# Nanobody interface with a bacterial MoaD/ThiS family protein

The target is a bacterial member of the MoaD/ThiS family of small sulfur carrier proteins. The site combines helical surface with neighbouring loops and mixes charged and hydrophobic side chains. All structures and changes in binding described here are computed, and none has been checked by measurement.

Target sequence: MLTVRLTPHLKRFFPVPDEVQVDATTLPEMVQRLDDLWPGLGFYVVDERGALRENVAIWVDGTRLLDRSRFGEPVRDGAVVHVMQALSGG

Starting nanobody (VHH): QVQLVESGGALVQPGGSLRLSCAASGFTGIPLLMRWYRQAPGKEREWVAGMFPRIGETSYEDSVKGRFTISRDDARNTVYLQMNSLKPEDTAVYYCNVLKFENYWGQGTQVTVSS

A model of the two together, with the target as the first chain:
């Protein structure tokens, strides 16, 4: 069970709460669960290869996921995950 | 149990066409991603095409753009790869991949392009 916090930017496209509990053991599972709850949300988090989009950053328990190759690794039960999406400058 | 079965691989001449199918079973709900990969002898497996089934967005590796088309049949839970203008460089084992909570792979289907 993960506690997921989504940026305000995603809230413009989807009626997501500030915080949601997600039954997942990996970040890709988390994304699948979020896509099930809010259809299409996964497109804004992962690219077509299944990798984390370059404009998306993830923190797990306050530590930023710097090595994106570790996106598929297990995450501890009860972890707090922040998903941050950078806006393009205008 | 989740099962992916590819079919449609064959020997074809350069310039020919093939349609690969991937029948998926054992899933509930809609996967996050459906993709095709290929692996030529002595090479690493490489991504060829992918789609987000919920929104219909598709993407392709540069070398296959305009020649290959990924599609799916919602009613049959099947993904296709239409391959046109085939070249000897397209010779590979083609693998279906589905990402739903975790990655699932098929066993592959052999495509050989040779005169």

Numbering is sequential along each chain and follows no antibody scheme. Every edit is in the binder. Each mutant is built on and compared with the template, the best design up to that point.

## CDR3 and CDR2 beside the target's helices

With F101H, predicted binding comes out weaker than for the template. In CDR3, F101 lies against target E29, Q32 and R33. Histidine is smaller and more polar, but the mutant cannot be placed reliably, so its contacts offer no explanation.

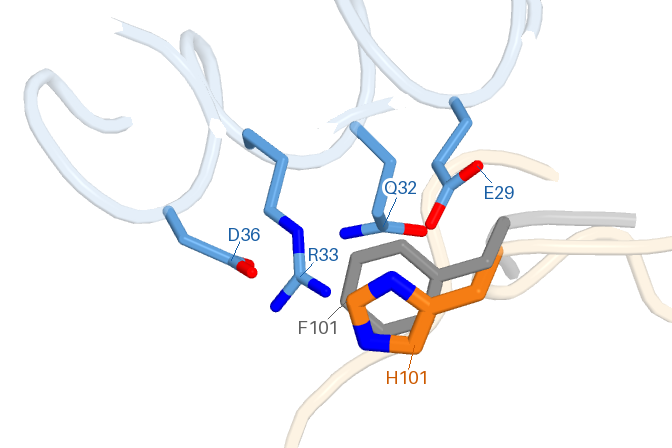
F101H beside target E29, Q32, R33 and D36, with the old side chain gray, the new one orange and target residues blue. Here and below, any dashes link polar atoms that lie close in one sampled model; some don't hold up in repeat predictions, and the text doesn't count them.

Carrying R54Y, the nanobody is predicted to bind about as before. In CDR2, R54 forms salt bridges with target D35 and D36. Tyrosine gives these up but still rests against D35 and P39. Binder K100 now pairs with target D36, which may compensate, while binder L32 loses its contact with target V31 and its backbone hydrogen bond to Q32. The template keeps arginine.

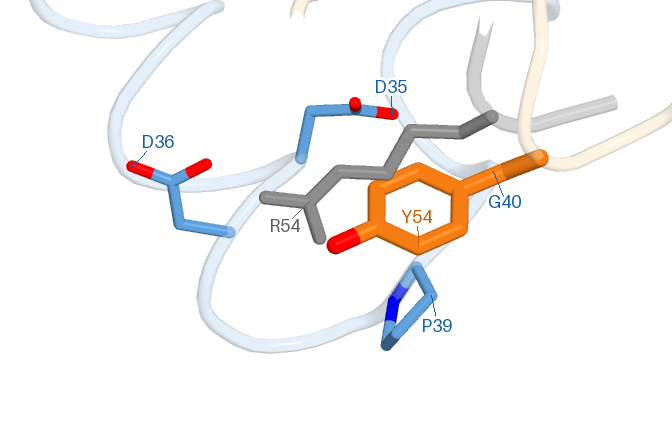
R54Y with target D35, D36, P39 and G40.

Incorporating F101S is expected to leave affinity about the same, and the edit is not kept. Serine retains only the contact with target E29. A ring therefore seems dispensable here, and polarity alone cannot account for the histidine result.

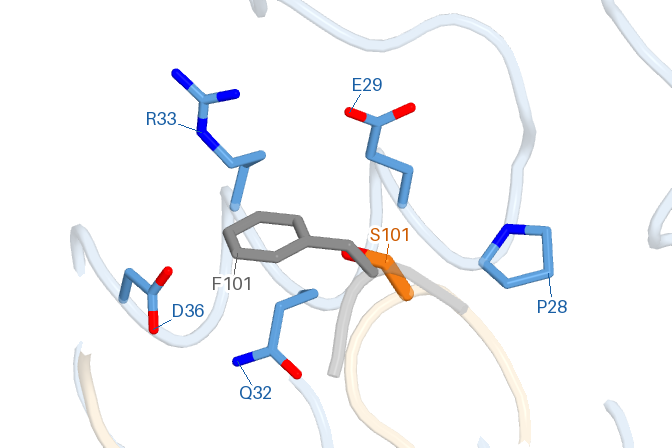
F101S with target E29, Q32 and R33.

Following R54Y/K100N, predicted binding is reduced. No dependable pose emerges. In the template, CDR3 residue K100 touches target Q32, and with R54Y alone it reaches D36. Since R54Y alone is neutral, the added K100N probably hurts by removing the charge that stands in for the arginine.

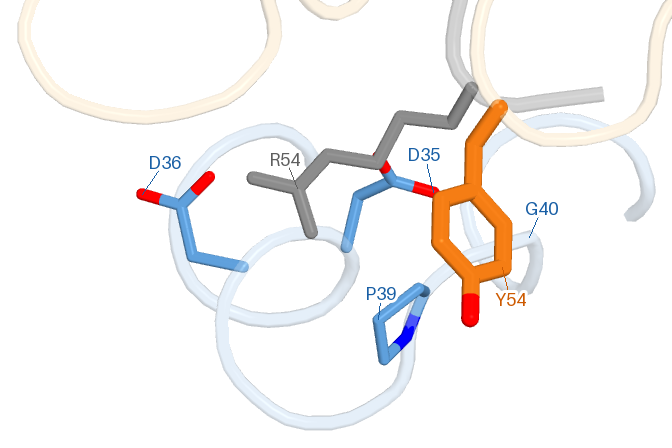
R54Y from the R54Y/K100N mutant, with target D35, D36 and P39.

## The CDR2 flank and CDR1

T58Y: a better binder by prediction, and the new template. T58, in CDR2, has no consistent contact with the target. The larger tyrosine only grazes target E48, and binder L32 loses touch with target G42, so the contacts do little to explain the gain.

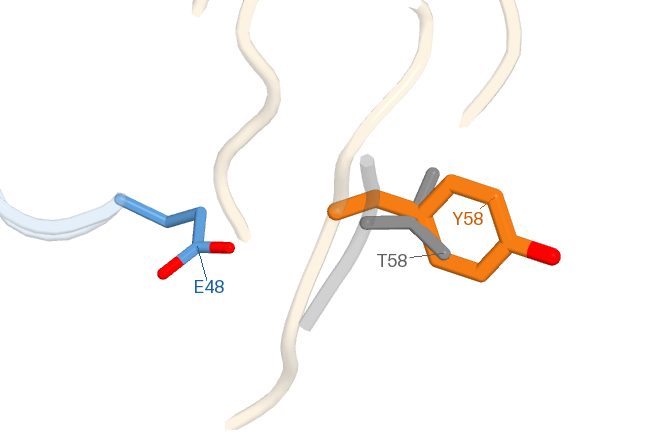
T58Y near target E48.

With I30T, modelled binding is weaker than for the template. This CDR1 position hydrogen-bonds to target Q32 through the backbone with either side chain. The changes lie elsewhere and are mixed: binder R35 no longer lies against target R49, whereas binder L32 and R54 gain contact with target G42 and D35, respectively. No clear cause stands out.

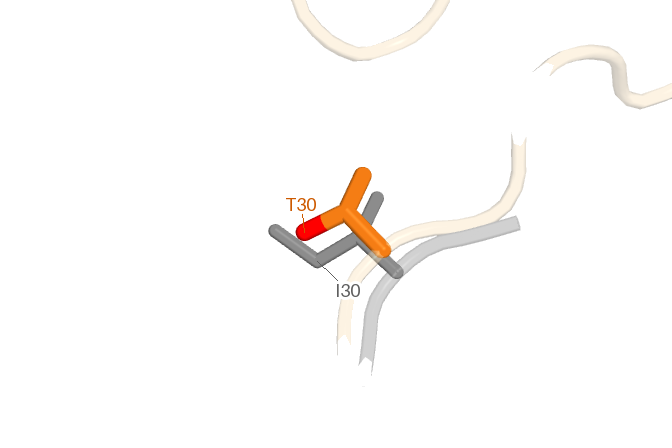
I30T, with no target residue near enough to draw.

Given P31R, the nanobody is predicted to bind far less readily. P31 only brushes target Q32, and the arginine mutant has no trustworthy pose. Proline restricts the backbone, so it may hold CDR1 in shape for the hydrogen bonds made by its neighbours.

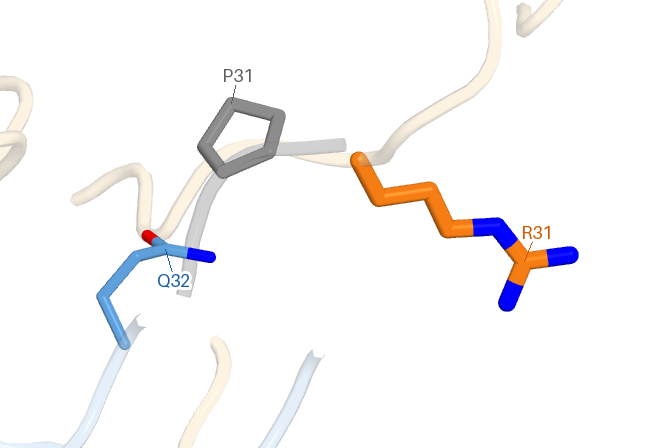
P31R near target Q32, with the mutant laid onto the earlier design's pose.

Incorporating Y58R/F101L is expected to reduce affinity. Despite its opposite charge, R58 makes only the marginal contact with target E48 that tyrosine does. L101 keeps target Q32 and R33 but loses E29, and the backbone bond from binder I30 to target Q32 disappears. The effects of the two edits cannot be separated.

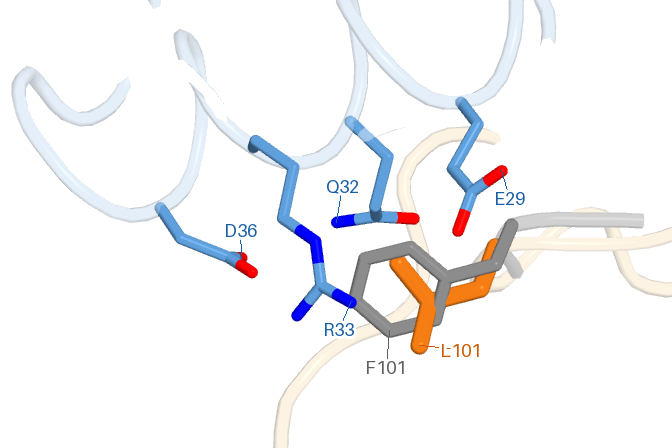
F101L from the Y58R/F101L mutant, with target E29, Q32 and R33.

Following I30F/F52L, predicted binding is greatly reduced. In the template, I30 bonds to target Q32, and the CDR2 ring of F52 spans target F43, V46, D47 and E48. The mutant's placement is uncertain. Leucine may underfill that partly hydrophobic patch, or the bulkier F30 may disturb CDR1.

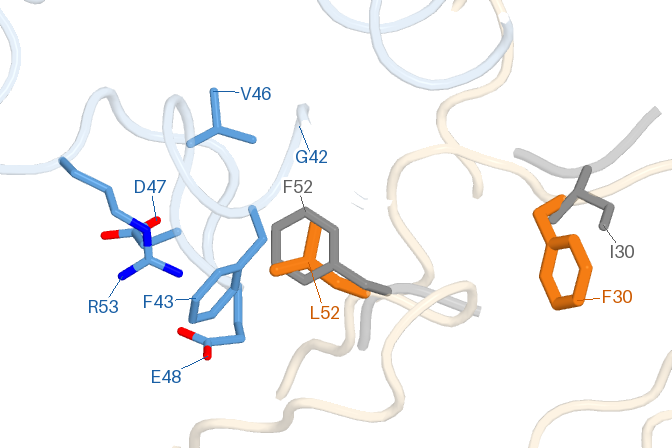
I30F/F52L with target G42, F43, V46, D47 and E48.

I30T/N103D: a better binder in the model, and both edits enter the template. T30 trades the backbone bond for light contact with target Q32 and D36, and binder F52 gains target G42. Position 103, in CDR3, makes no lasting contact as either residue. I30T alone does worse on the same template, so N103D makes the difference in this pairing, perhaps indirectly through loop shape or charge.

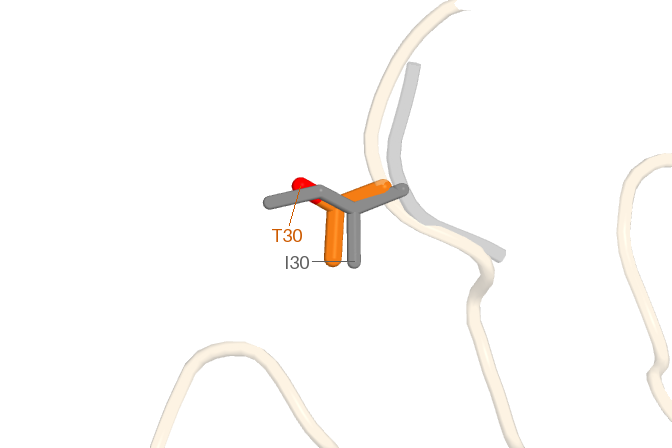
I30T from the I30T/N103D mutant, with no target residue close enough to show.

With L33W, predicted binding comes out weaker than for the template. In CDR1, L33 rests against target E48. Tryptophan adds target F43 and D47, including a hydrogen bond to the D47 backbone, but its neighbours rearrange. Binder L32 loses its bond to target Q32, binder R35 shifts from target R49 toward E48, and binder F52 trades target V46 for D35. The large ring seems to disrupt more than it adds.

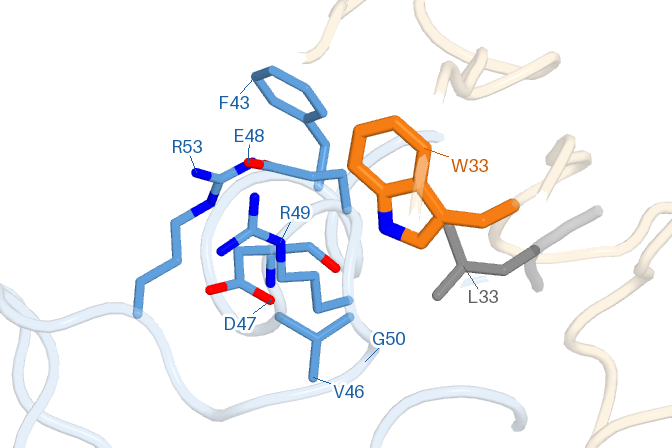
L33W with target F43, V46, D47 and E48.

## Around target P28, D35 and D36

Bearing L99F, the nanobody is predicted to bind more readily, and this mutant becomes the template. L99, in CDR3, only skims target Q32, whereas phenylalanine settles against target P28. Aromatic rings stack well on proline, which plausibly explains the gain.

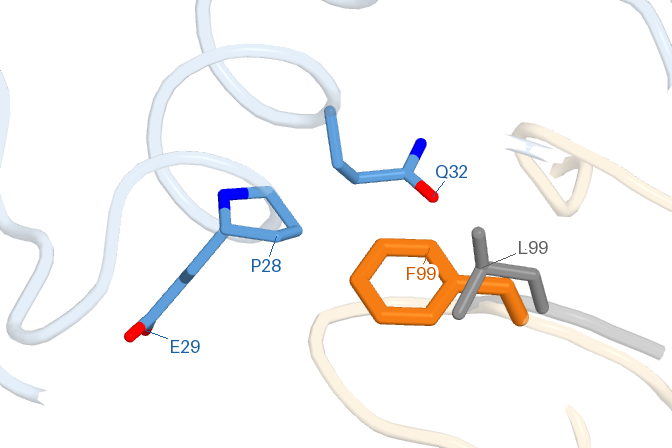
L99F with target P28, E29 and Q32.

Incorporating R54H is expected to lower affinity. In this template, R54 bridges to target D35 and D36, hydrogen-bonds to the D35 backbone and lies along P39. Histidine, shorter and mostly uncharged, keeps only P39. Losing the acidic pair is the likely cost, without the compensation from K100 seen with tyrosine.

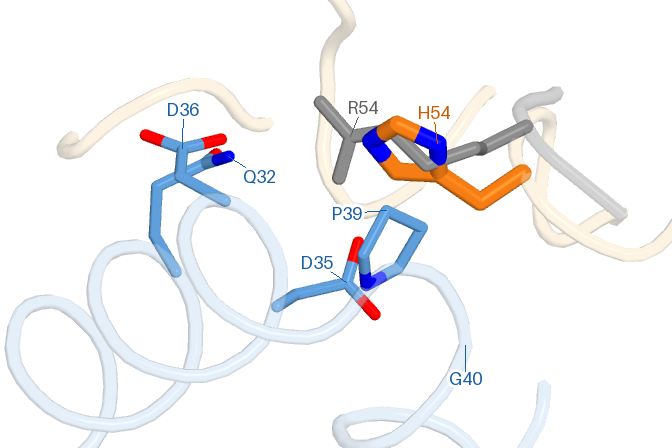
R54H with target D35, D36 and P39.

Following F99I, modelled binding is sharply reduced. The ring that meets target P28 is gone, and the complex cannot be modelled with confidence. Leucine is tolerated here in earlier templates, so isoleucine's branching next to the backbone may carry a further penalty.

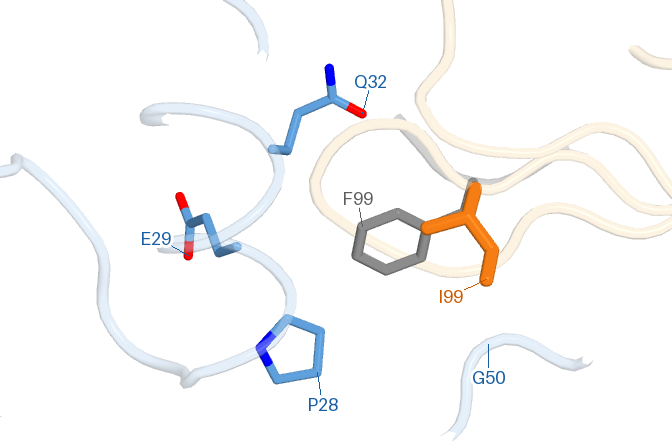
F99I with target P28, E29 and Q32.

R54N/Y58R: a worse binder by prediction. N54 hydrogen-bonds to target D35 and keeps P39 but cannot form salt bridges, while R58 again just grazes target E48. New contacts from binder W47, I55 and F101 to target E48, G40 and Q32, respectively, do not make up the difference. The lost charge at 54 is a plausible cause, though Y58R may contribute.

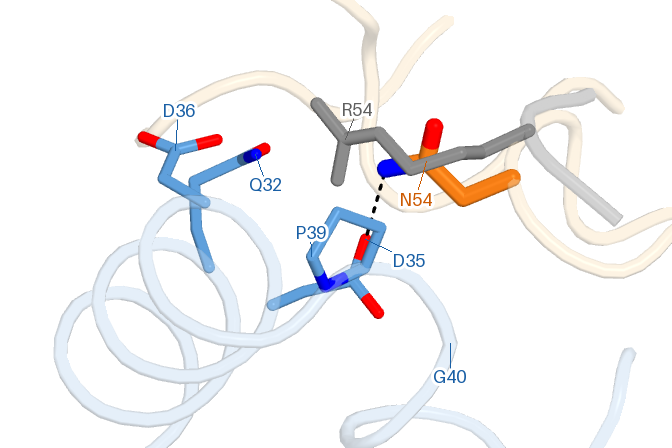
R54N from the R54N/Y58R mutant, with target D35, D36 and P39.

With G50Q/R54K, predicted binding is far weaker than for the template. Binder G50, in CDR2, sits at the margin of target E48, where glutamine may not fit. Lysine keeps the charge at 54 but lacks arginine's broad hydrogen-bonding head. Without a reliable pose or either single mutant, the cause stays open.

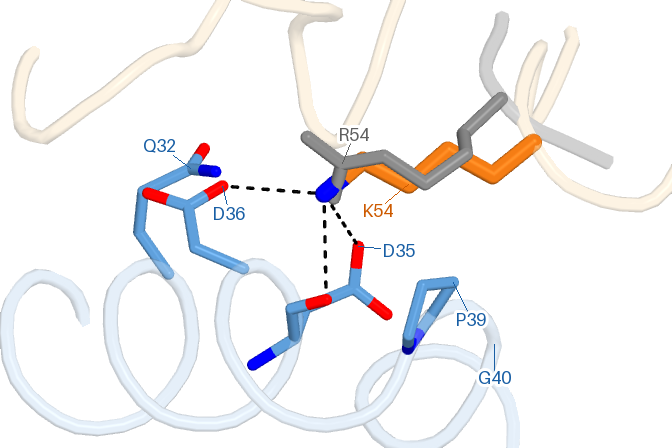
R54K from the G50Q/R54K mutant, with target D35, D36 and P39.

Carrying R54M, the nanobody is predicted to bind less readily. Methionine is long enough to lie along target P39, but it loses the polar links to D35 and D36. The backbone bond between binder T30 and target Q32, present in this template, also goes. Length alone does not appear to replace arginine.

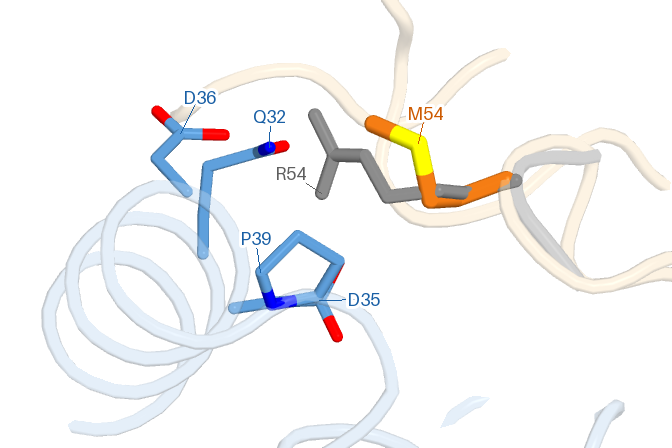
R54M with target Q32, D35, D36 and P39.

## The target loop at E48 and R49

Incorporating R35P is expected to reduce affinity greatly. At the end of CDR1, R35 lies against target R49 and hydrogen-bonds to its backbone. Proline does neither and only brushes target E48. Nearby contacts reshuffle, with binder F52 leaving target G42 and binder L32 moving from target Q32 toward G42. Proline probably also strains the binder's strand.

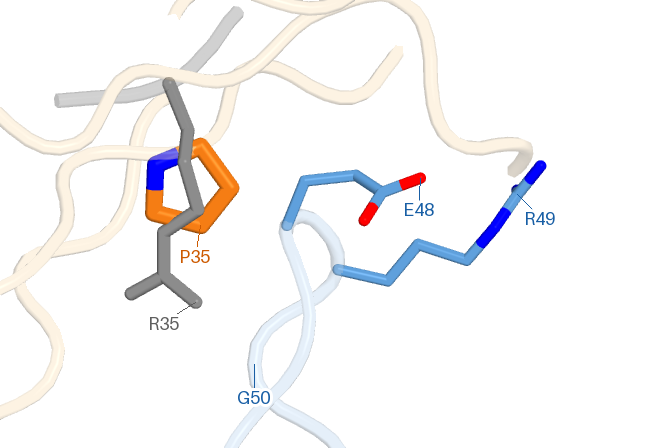
R35P with target E48, R49 and G50.

## The resulting design

The best design carries I30T/T58Y/L99F/N103D. It is predicted to bind far better than the starting nanobody, and its interface is modelled with confidence.

Final sequence: QVQLVESGGALVQPGGSLRLSCAASGFTGTPLLMRWYRQAPGKEREWVAGMFPRIGEYSYEDSVKGRFTISRDDARNTVYLQMNSLKPEDTAVYYCNVFKFEDYWGQGTQVTVSS

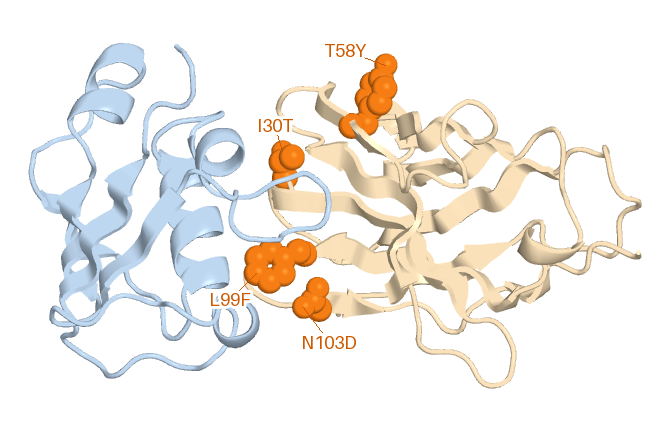
The whole final complex, with the target pale blue, the binder pale orange and side chains that differ from the start as orange spheres.

## What the target wants

Along the target's helical face, the predictions favor phenylalanine at binder position 99 against target P28, and arginine at 54 against target D35 and D36. Tyrosine at 54 is neutral in the starting design, apparently with help from K100. Binder T30 and L32 make backbone bonds to target Q32, probably supported by P31. Position 101 accepts phenylalanine or serine, but histidine is disfavored.

Across the rest of the site, the modelled interface uses an aromatic F52 over target F43 and V46, a modestly sized L33 beside target E48, and R35 at the backbone of target R49, with framework W47 alongside. The predictions also favor binder Y58, and D103 together with T30, although direct contacts explain neither.

The edits to avoid on these predictions are arginine at 31, tryptophan at 33, proline at 35, histidine or methionine at 54, and isoleucine at 99. The pairs I30F/F52L and G50Q/R54K are strongly disfavored, and both mutants containing Y58R fall short. Extra contacts appear to help little when they displace the hydrogen bonds and packing around them.